The target is an antirestriction protein from Enterobacteriaceae.

Target sequence: TERYAQTDTRRFTGMDFIMTNSLPMSSDLSLNTPLVATRFDGENQYPFLLWLYGAEYMFIADKVTRQFMGRMCDAYKPGTQWIAYKVGESSGFMVPETHEIMYLEWGLNYFNANVSPEAAGIIVTLFAMQWCFERTCKNGEDDMGEKIVAAMDELKRYAGTLSESRRIFEAID

Starting binder sequence: MKRRKPTPEELEKLAELHKAFVKIINNGDLSDDRSDELFEKIVEAFEENPDYAELIEGISKALEKA

Folding the sequences together gives this model.
């Protein structure tokens, strides 16, 4: 896990962005700022979950994340500890604390692959974020939904920089 | 259902409940069926209790049964 916690915290101050002419977008995007994953330090995960998902979703997102891991990975052991990582200003993910390559299966998109624990964690976090986003839509919780979409977008940007990017995006497609 | 931001006191109580929740679901003796039942009770508590005092009590009751 230490290799994932090593970060370059310097930020490029230049603002570059890609915009479509048909969509209004925030001018505060920083396409040249490197996204880094920084381990969240703490004896427990509630401050990370509260920060990422808010009070309404901190329990739900945590359970759904672990539930997706168990559904996708037959070898996953429920007592496994998890490590939280912050990504950028508004996103993050959780990783099961194991040294072993994880074989994931997801029948809905015919995905199966061996991945690192980091990639597995990102995949199940994105699934949980999608699940939570859909619930915010059902419940009319627009502010929380926008927060979760922003977190998903930022986590996907981080995932795009990884050597396992292709497998991560195949899993969530 | 739109819920106001919790006060610092309400956050502290929710945080303690979350610690208990994590200990329960990380317990290797808890079956998948029991874990799913706990999750359903947690979701139910959020859906049925817009007031934080009632929400906290609902979560606490769900955890005590686990």

Every structure and outcome here is computed, and none has been confirmed by experiment.

Would you keep or drop p.Glu47Gln in the binder's second helix? Drop it; predicted binding suffers. Glu47 forms a salt bridge with target Arg135, which neutral glutamine only grazes, so the missing charge probably matters. Elsewhere, binder Asn26 and Phe46 gain packing, while Ile25 and Ser35 lose contacts. The starting binder remains the template, the best design so far and the basis for the next substitution.

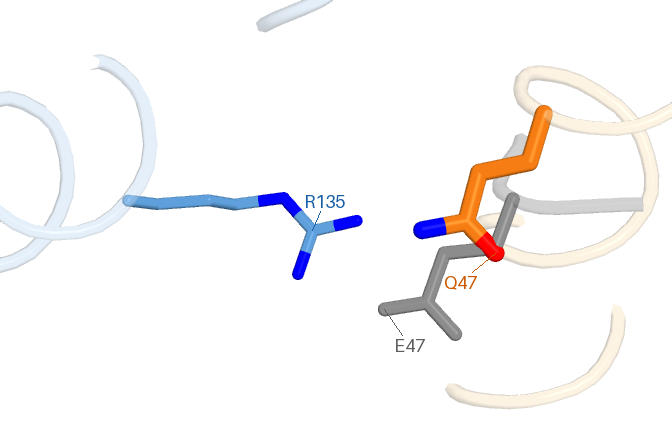
Binder p.Glu47Gln beside target Arg135, with the old side chain gray, the new one orange and target residues blue. Here and below, any dashes link polar atoms that lie close in one sampled model; a bond that most other predictions lack is treated as absent in the text.

Would p.Leu14Val, in the first helix, make the modelled binding weaker or stronger than the template's? Weaker, most likely. Leu14 only brushes target Met58 and Phe59, yet the valine design has no reliable pose. Such faint contacts do not explain the loss, though valine's poorer fit to helices may contribute. Leu14 stays.

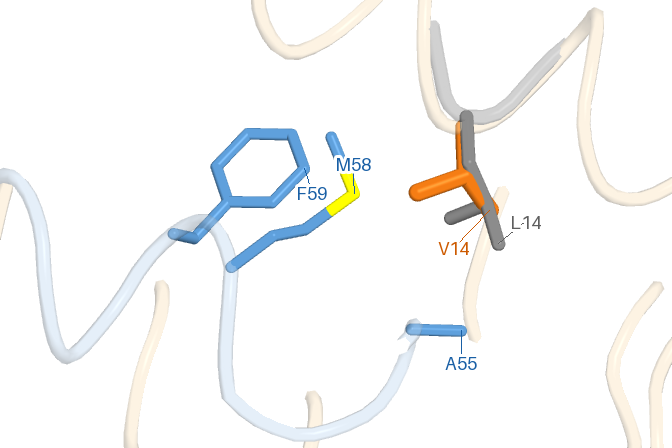
Binder p.Leu14Val, laid onto the earlier design's pose, near target Ala55, Met58 and Phe59.

Does p.Ile25Leu, further along the first helix, help or hurt? It helps, with a large predicted gain. Ile25 rests against target Arg66, whereas leucine reaches both Arg66 and Lys63. These charged residues have long hydrocarbon stems, and leucine, which branches further from the backbone, seems better shaped to lie across the pair. This design becomes the template.

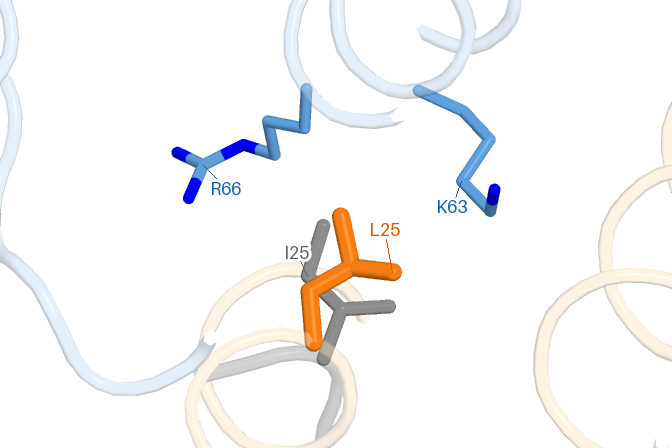
Binder p.Ile25Leu with target Lys63 and Arg66.

Is p.Phe39Gly, in the second helix, a good idea or a bad one? A bad idea; predicted binding drops. The Phe39 ring covers target Ile60, Lys63, Val64 and Trp131, while glycine retains just a glancing contact with Lys63. Binder Ser35 also loses its hydrogen bond to Lys63. Uncovering this largely hydrophobic patch is the likely cost, and Phe39 stays.

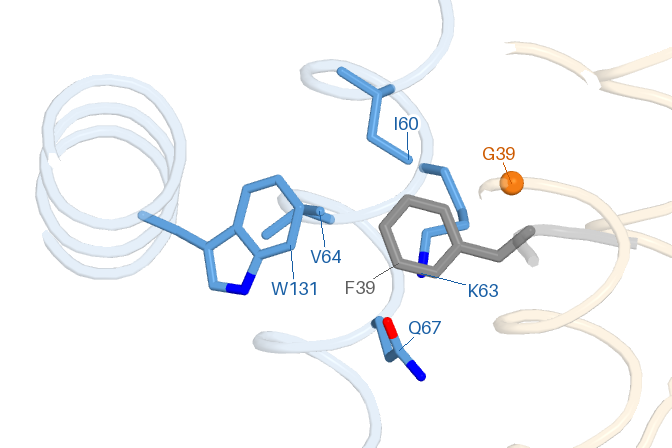
Binder p.Phe39Gly with target Ile60, Lys63, Val64, Gln67 and Trp131.

What do p.Val22Tyr, p.Val43Trp and p.Phe46Ile together do to the binder? They severely impair predicted binding. In the template, first-helix Val22 lies at the fringe of target Asp62 and Arg66. In the second helix, Val43 sits against target Ile60, and Phe46 against Glu56 and Phe59. The new design yields no dependable pose. Crowding by two large rings or removal of the Phe46 ring could be responsible, but the effects cannot be separated. None is kept.

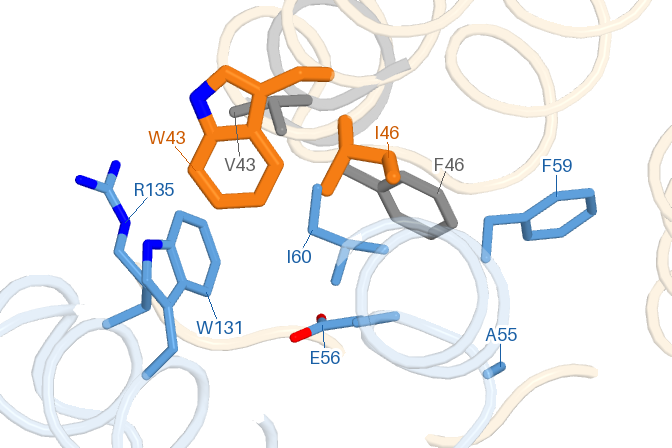
Binder p.Val43Trp and p.Phe46Ile with target Ala55, Glu56, Phe59, Ile60, Trp131 and Arg135.

Would you keep or drop p.Ala15Gly in the first helix? Drop it here; computed binding suffers. The alanine methyl group leans on target Tyr46, which glycine hardly reaches. A new salt bridge from binder Asp36 to target Lys63 apparently does not compensate. The lost packing or added backbone flexibility may matter in this template, which stays unchanged.

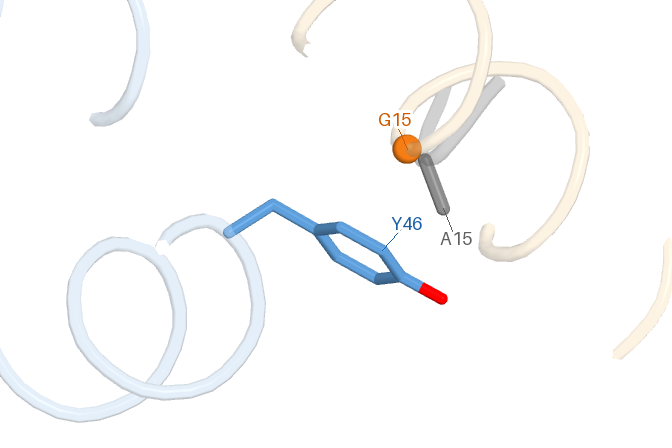
Binder p.Ala15Gly beside target Tyr46.

Would p.Phe46Tyr, in the binder's second helix, give weaker or stronger predicted binding? Stronger, most likely. Tyrosine preserves phenylalanine's packing on target Glu56 and Phe59, extends it to Ile60, and hydrogen-bonds to the backbone of Ala55. Binder Tyr52 also gains packing on Ala55 and a hydrogen bond to Glu56. A ring with a polar tip appears to suit this spot, where a hydrophobic helix face meets a loop with available backbone. This design is the new template.

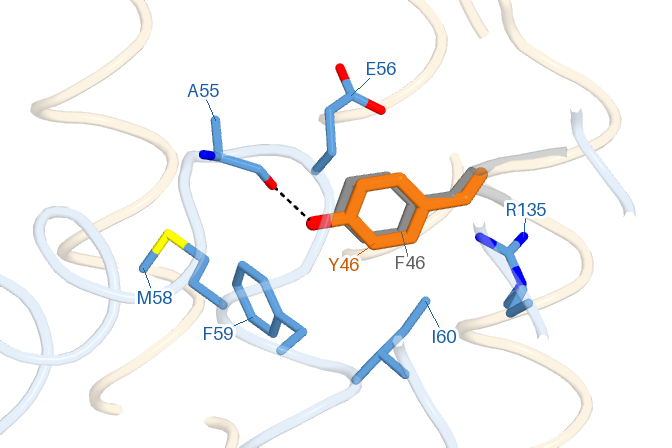
Binder p.Phe46Tyr with target Ala55, Glu56, Met58, Phe59, Ile60 and Arg135.

Do p.Pro6Ser, p.Leu25Arg and p.Tyr46Gln together help or hurt? They hurt badly in the prediction. Pro6, in the binder's opening loop, normally rests on target Ala55, Leu25 spans Lys63 and Arg66, and binder Tyr46 engages Ala55, Glu56, Phe59 and Ile60. No trustworthy pose emerges after the change. Arginine would bring positive charge toward two positive residues, and glutamine lacks a ring, but no single substitution can be blamed. The template stands.

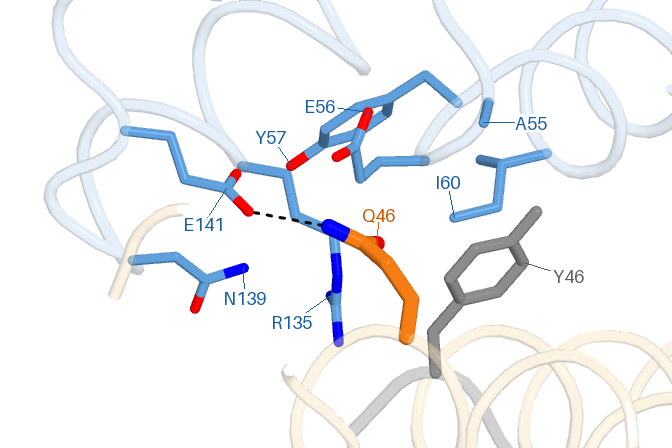
Binder p.Tyr46Gln with target Ala55, Glu56, Tyr57, Ile60, Arg135, Asn139 and Glu141.

Is p.Ile42Met, in the second helix, a good idea or a bad one? A bad idea; predicted affinity falls sharply. Ile42 lightly touches target Phe59 and Ile60, and methionine packs more fully on Phe59. However, binder Tyr46 loses target Ile60, and binder Tyr52 loses both Ala55 and Glu56. A new salt bridge between binder Lys2 and target Asp143 seems poor compensation. The longer side chain may unsettle its neighbours, so one closer contact can come at the expense of others. Ile42 stays.

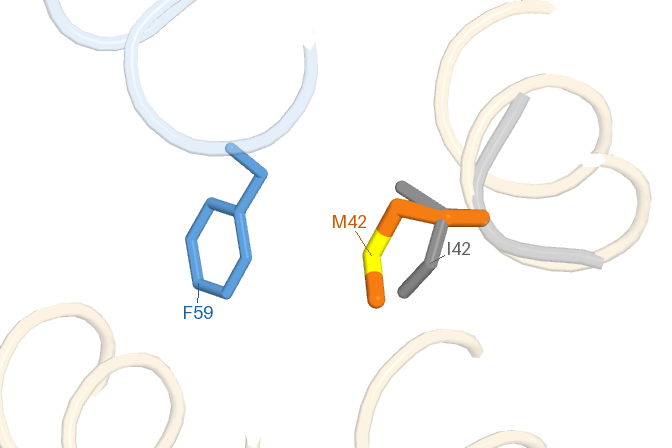
Binder p.Ile42Met beside target Phe59, with the old binder laid onto the new pose.

What does p.Tyr52Thr, in the third helix, do to the binder? It impairs predicted binding. Tyr52 lies against target Ala55 and hydrogen-bonds to Glu56, while threonine makes no lasting contact. Threonine also carries a hydroxyl, but is probably too short to deliver it to this target loop. Tyr52 is retained.

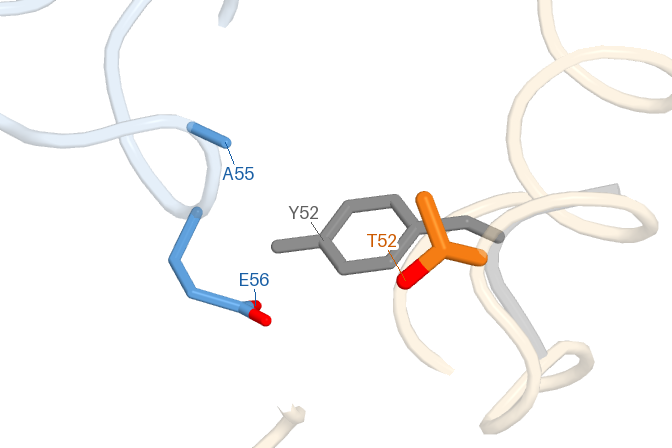
Binder p.Tyr52Thr with target Ala55 and Glu56.

Would you keep or drop the combination of p.Met1Asn, p.Ala15Gly and p.Asp32Glu? Keep it; predicted binding improves. At the tip of the opening loop, Met1 skims target Asn139 and Glu141, whereas asparagine has no steady partner. Gly15 again gives up most of the contact with target Tyr46, and second-helix position 32 makes no stable contact with either side chain. Binder Arg3 also loses packing on target Glu56. The contacts do not explain the gain, and p.Ala15Gly alone was unfavorable in an earlier template, so credit belongs only to the set. All three enter the template.

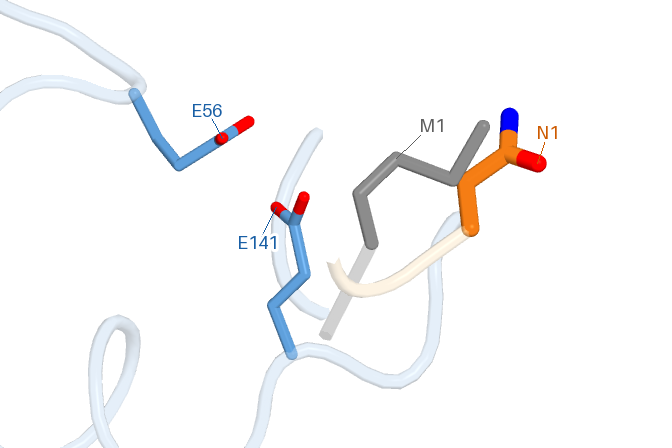
Binder p.Met1Asn with target Glu56 and Glu141.

Would p.His18Phe, in the first helix, leave the modelled binding weaker or stronger? Weaker, most likely. His18 nestles among target Tyr46, Leu49, Met58 and Phe59 and hydrogen-bonds to Asp62. Phenylalanine adds Gln45 but loses Met58, and can only press against Asp62. Binder Pro6 gains packing on target Ala55, while binder Phe21 loses Lys63 and Tyr52 loses both its partners. This site appears to need a ring that can also hydrogen-bond, so His18 stays.

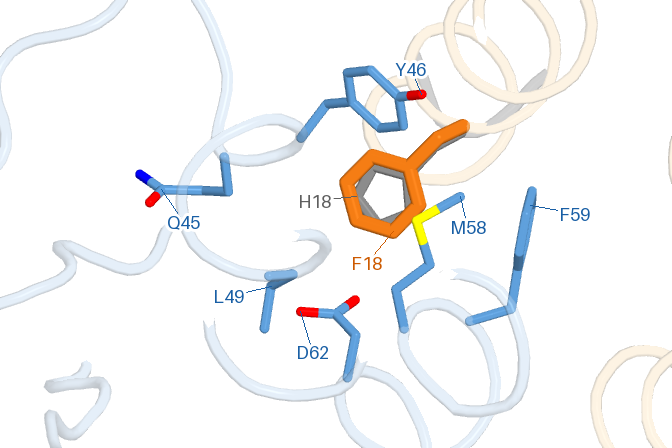
Binder p.His18Phe with target Gln45, Tyr46, Leu49, Met58, Phe59 and Asp62.

Does p.Leu30Phe, in the loop between the first two helices, help or hurt? Neither; predicted binding is about the same. Neither side chain contacts the target consistently, so the ring presumably has nothing to add. The template keeps Leu30.

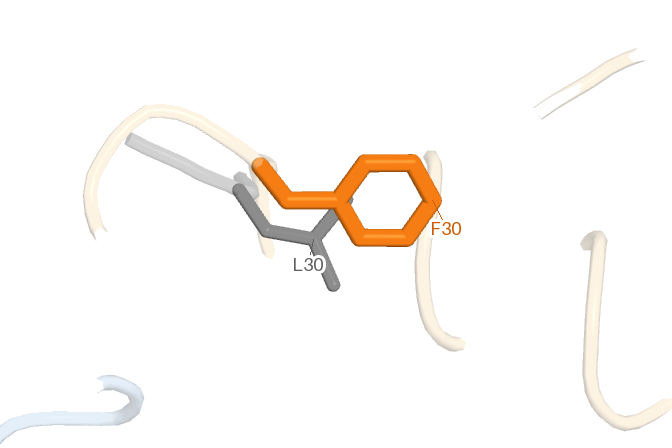
Binder p.Leu30Phe, with no target residue close enough to be drawn.

Is p.Lys2Arg, in the opening loop, a good idea or a bad one? Neither, really; computed binding holds roughly steady. Lys2 makes only a marginal contact with target Asp143, and arginine finds no regular partner. This end of the chain probably contributes little with either positive residue, and Lys2 remains.

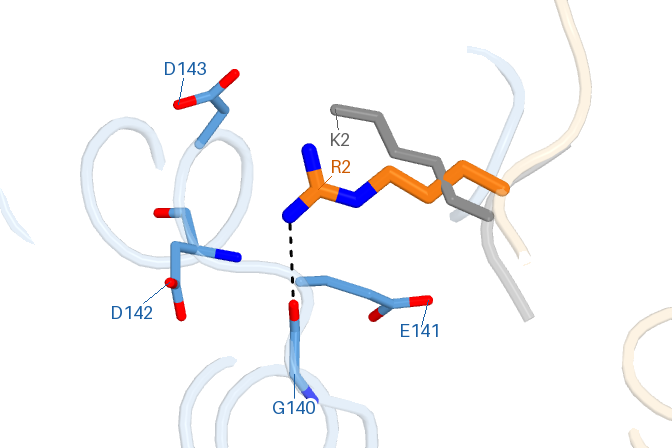
Binder p.Lys2Arg with target Gly140, Glu141, Asp142 and Asp143.

What does p.Tyr46Arg, in the second helix, do to the binder? It greatly impairs predicted binding. Arginine forms salt bridges with target Glu56 and Glu141, hydrogen-bonds to Tyr57 and the Glu56 backbone, and packs on Glu56 and Tyr57. Binder Arg3 regains packing on Glu56 too. Yet tyrosine's contacts with target Phe59 and Ile60 disappear, along with its bond to Ala55. Exposed polar links are often worth little because water competes for them, and here they seem unable to replace aromatic packing. The binder keeps Tyr46.

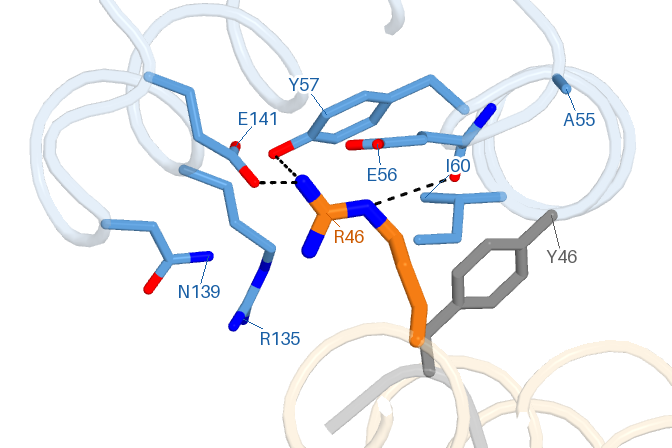
Binder p.Tyr46Arg with target Ala55, Glu56, Tyr57, Ile60, Arg135, Asn139 and Glu141.

Would you keep or drop p.Lys19Arg, p.Phe21Tyr and p.Phe39Tyr together? Drop them; predicted binding suffers heavily. In the first helix, Arg19 retains lysine's contact with target Asn44 but loses target Tyr46, while Tyr21 lies on Phe59 and Lys63 as before. In the second, Tyr39 keeps target Lys63, Val64 and Trp131 but loses Ile60. Binder Leu11 gains a backbone hydrogen bond to target Tyr46. Burying new hydroxyls without partners may be costly, though no substitution is tested alone. The template is unchanged.

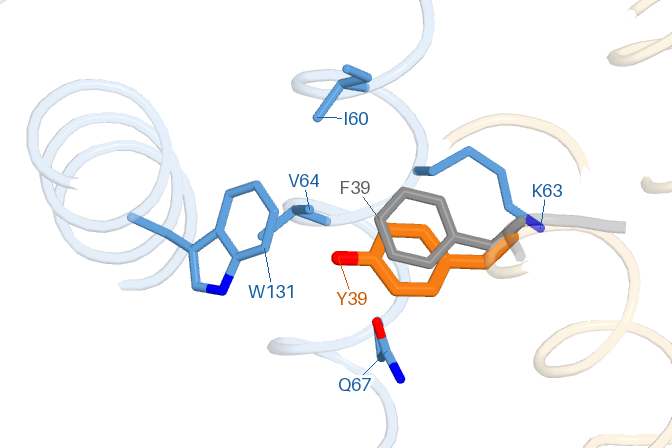
Binder p.Phe39Tyr with target Ile60, Lys63, Val64, Gln67 and Trp131.

The best design overall carries p.Met1Asn, p.Ala15Gly, p.Ile25Leu, p.Asp32Glu and p.Phe46Tyr. It is predicted to bind far better than the starting binder, with a confidently modelled interface.

Final binder sequence: NKRRKPTPEELEKLGELHKAFVKILNNGDLSEDRSDELFEKIVEAYEENPDYAELIEGISKALEKA

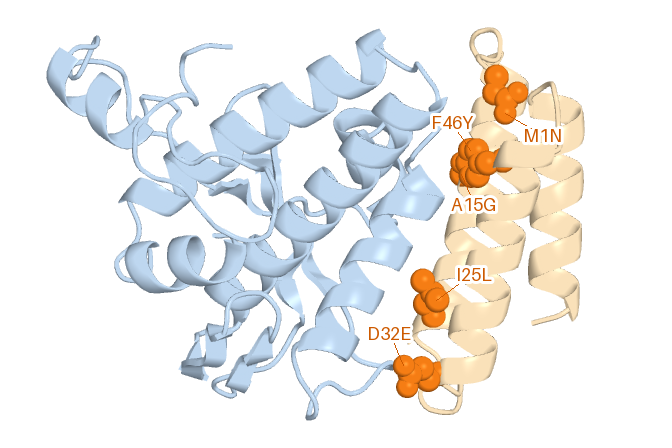
The whole final complex, with the target pale blue, the binder pale orange and side chains that differ from the start as orange spheres.

The predictions favor hydrophobic coverage of the target helix bearing Phe59, Ile60, Lys63, Val64 and Arg66. Binder Leu17, Phe21, Ile42, Tyr46 and Ile59 surround target Phe59, while binder Phe39 supplies a large ring over Ile60, Val64 and nearby Trp131. Binder position 25 does best with leucine across the stems of target Lys63 and Arg66.

Around that core, the predictions favor rings that also hydrogen-bond: binder His18 to target Asp62, binder Tyr46 to the Ala55 backbone, and binder Tyr52 to Glu56. They also favor a negative charge at binder position 47, facing target Arg135.

Avoid shrinking binder Leu14, Phe39 or Tyr52, replacing Ile42 with methionine, removing the hydrogen bond at position 18, or trading the ring at position 46 for salt bridges. The substitutions tried at binder positions 2 and 30, which make little or no target contact, bring no clear predicted benefit.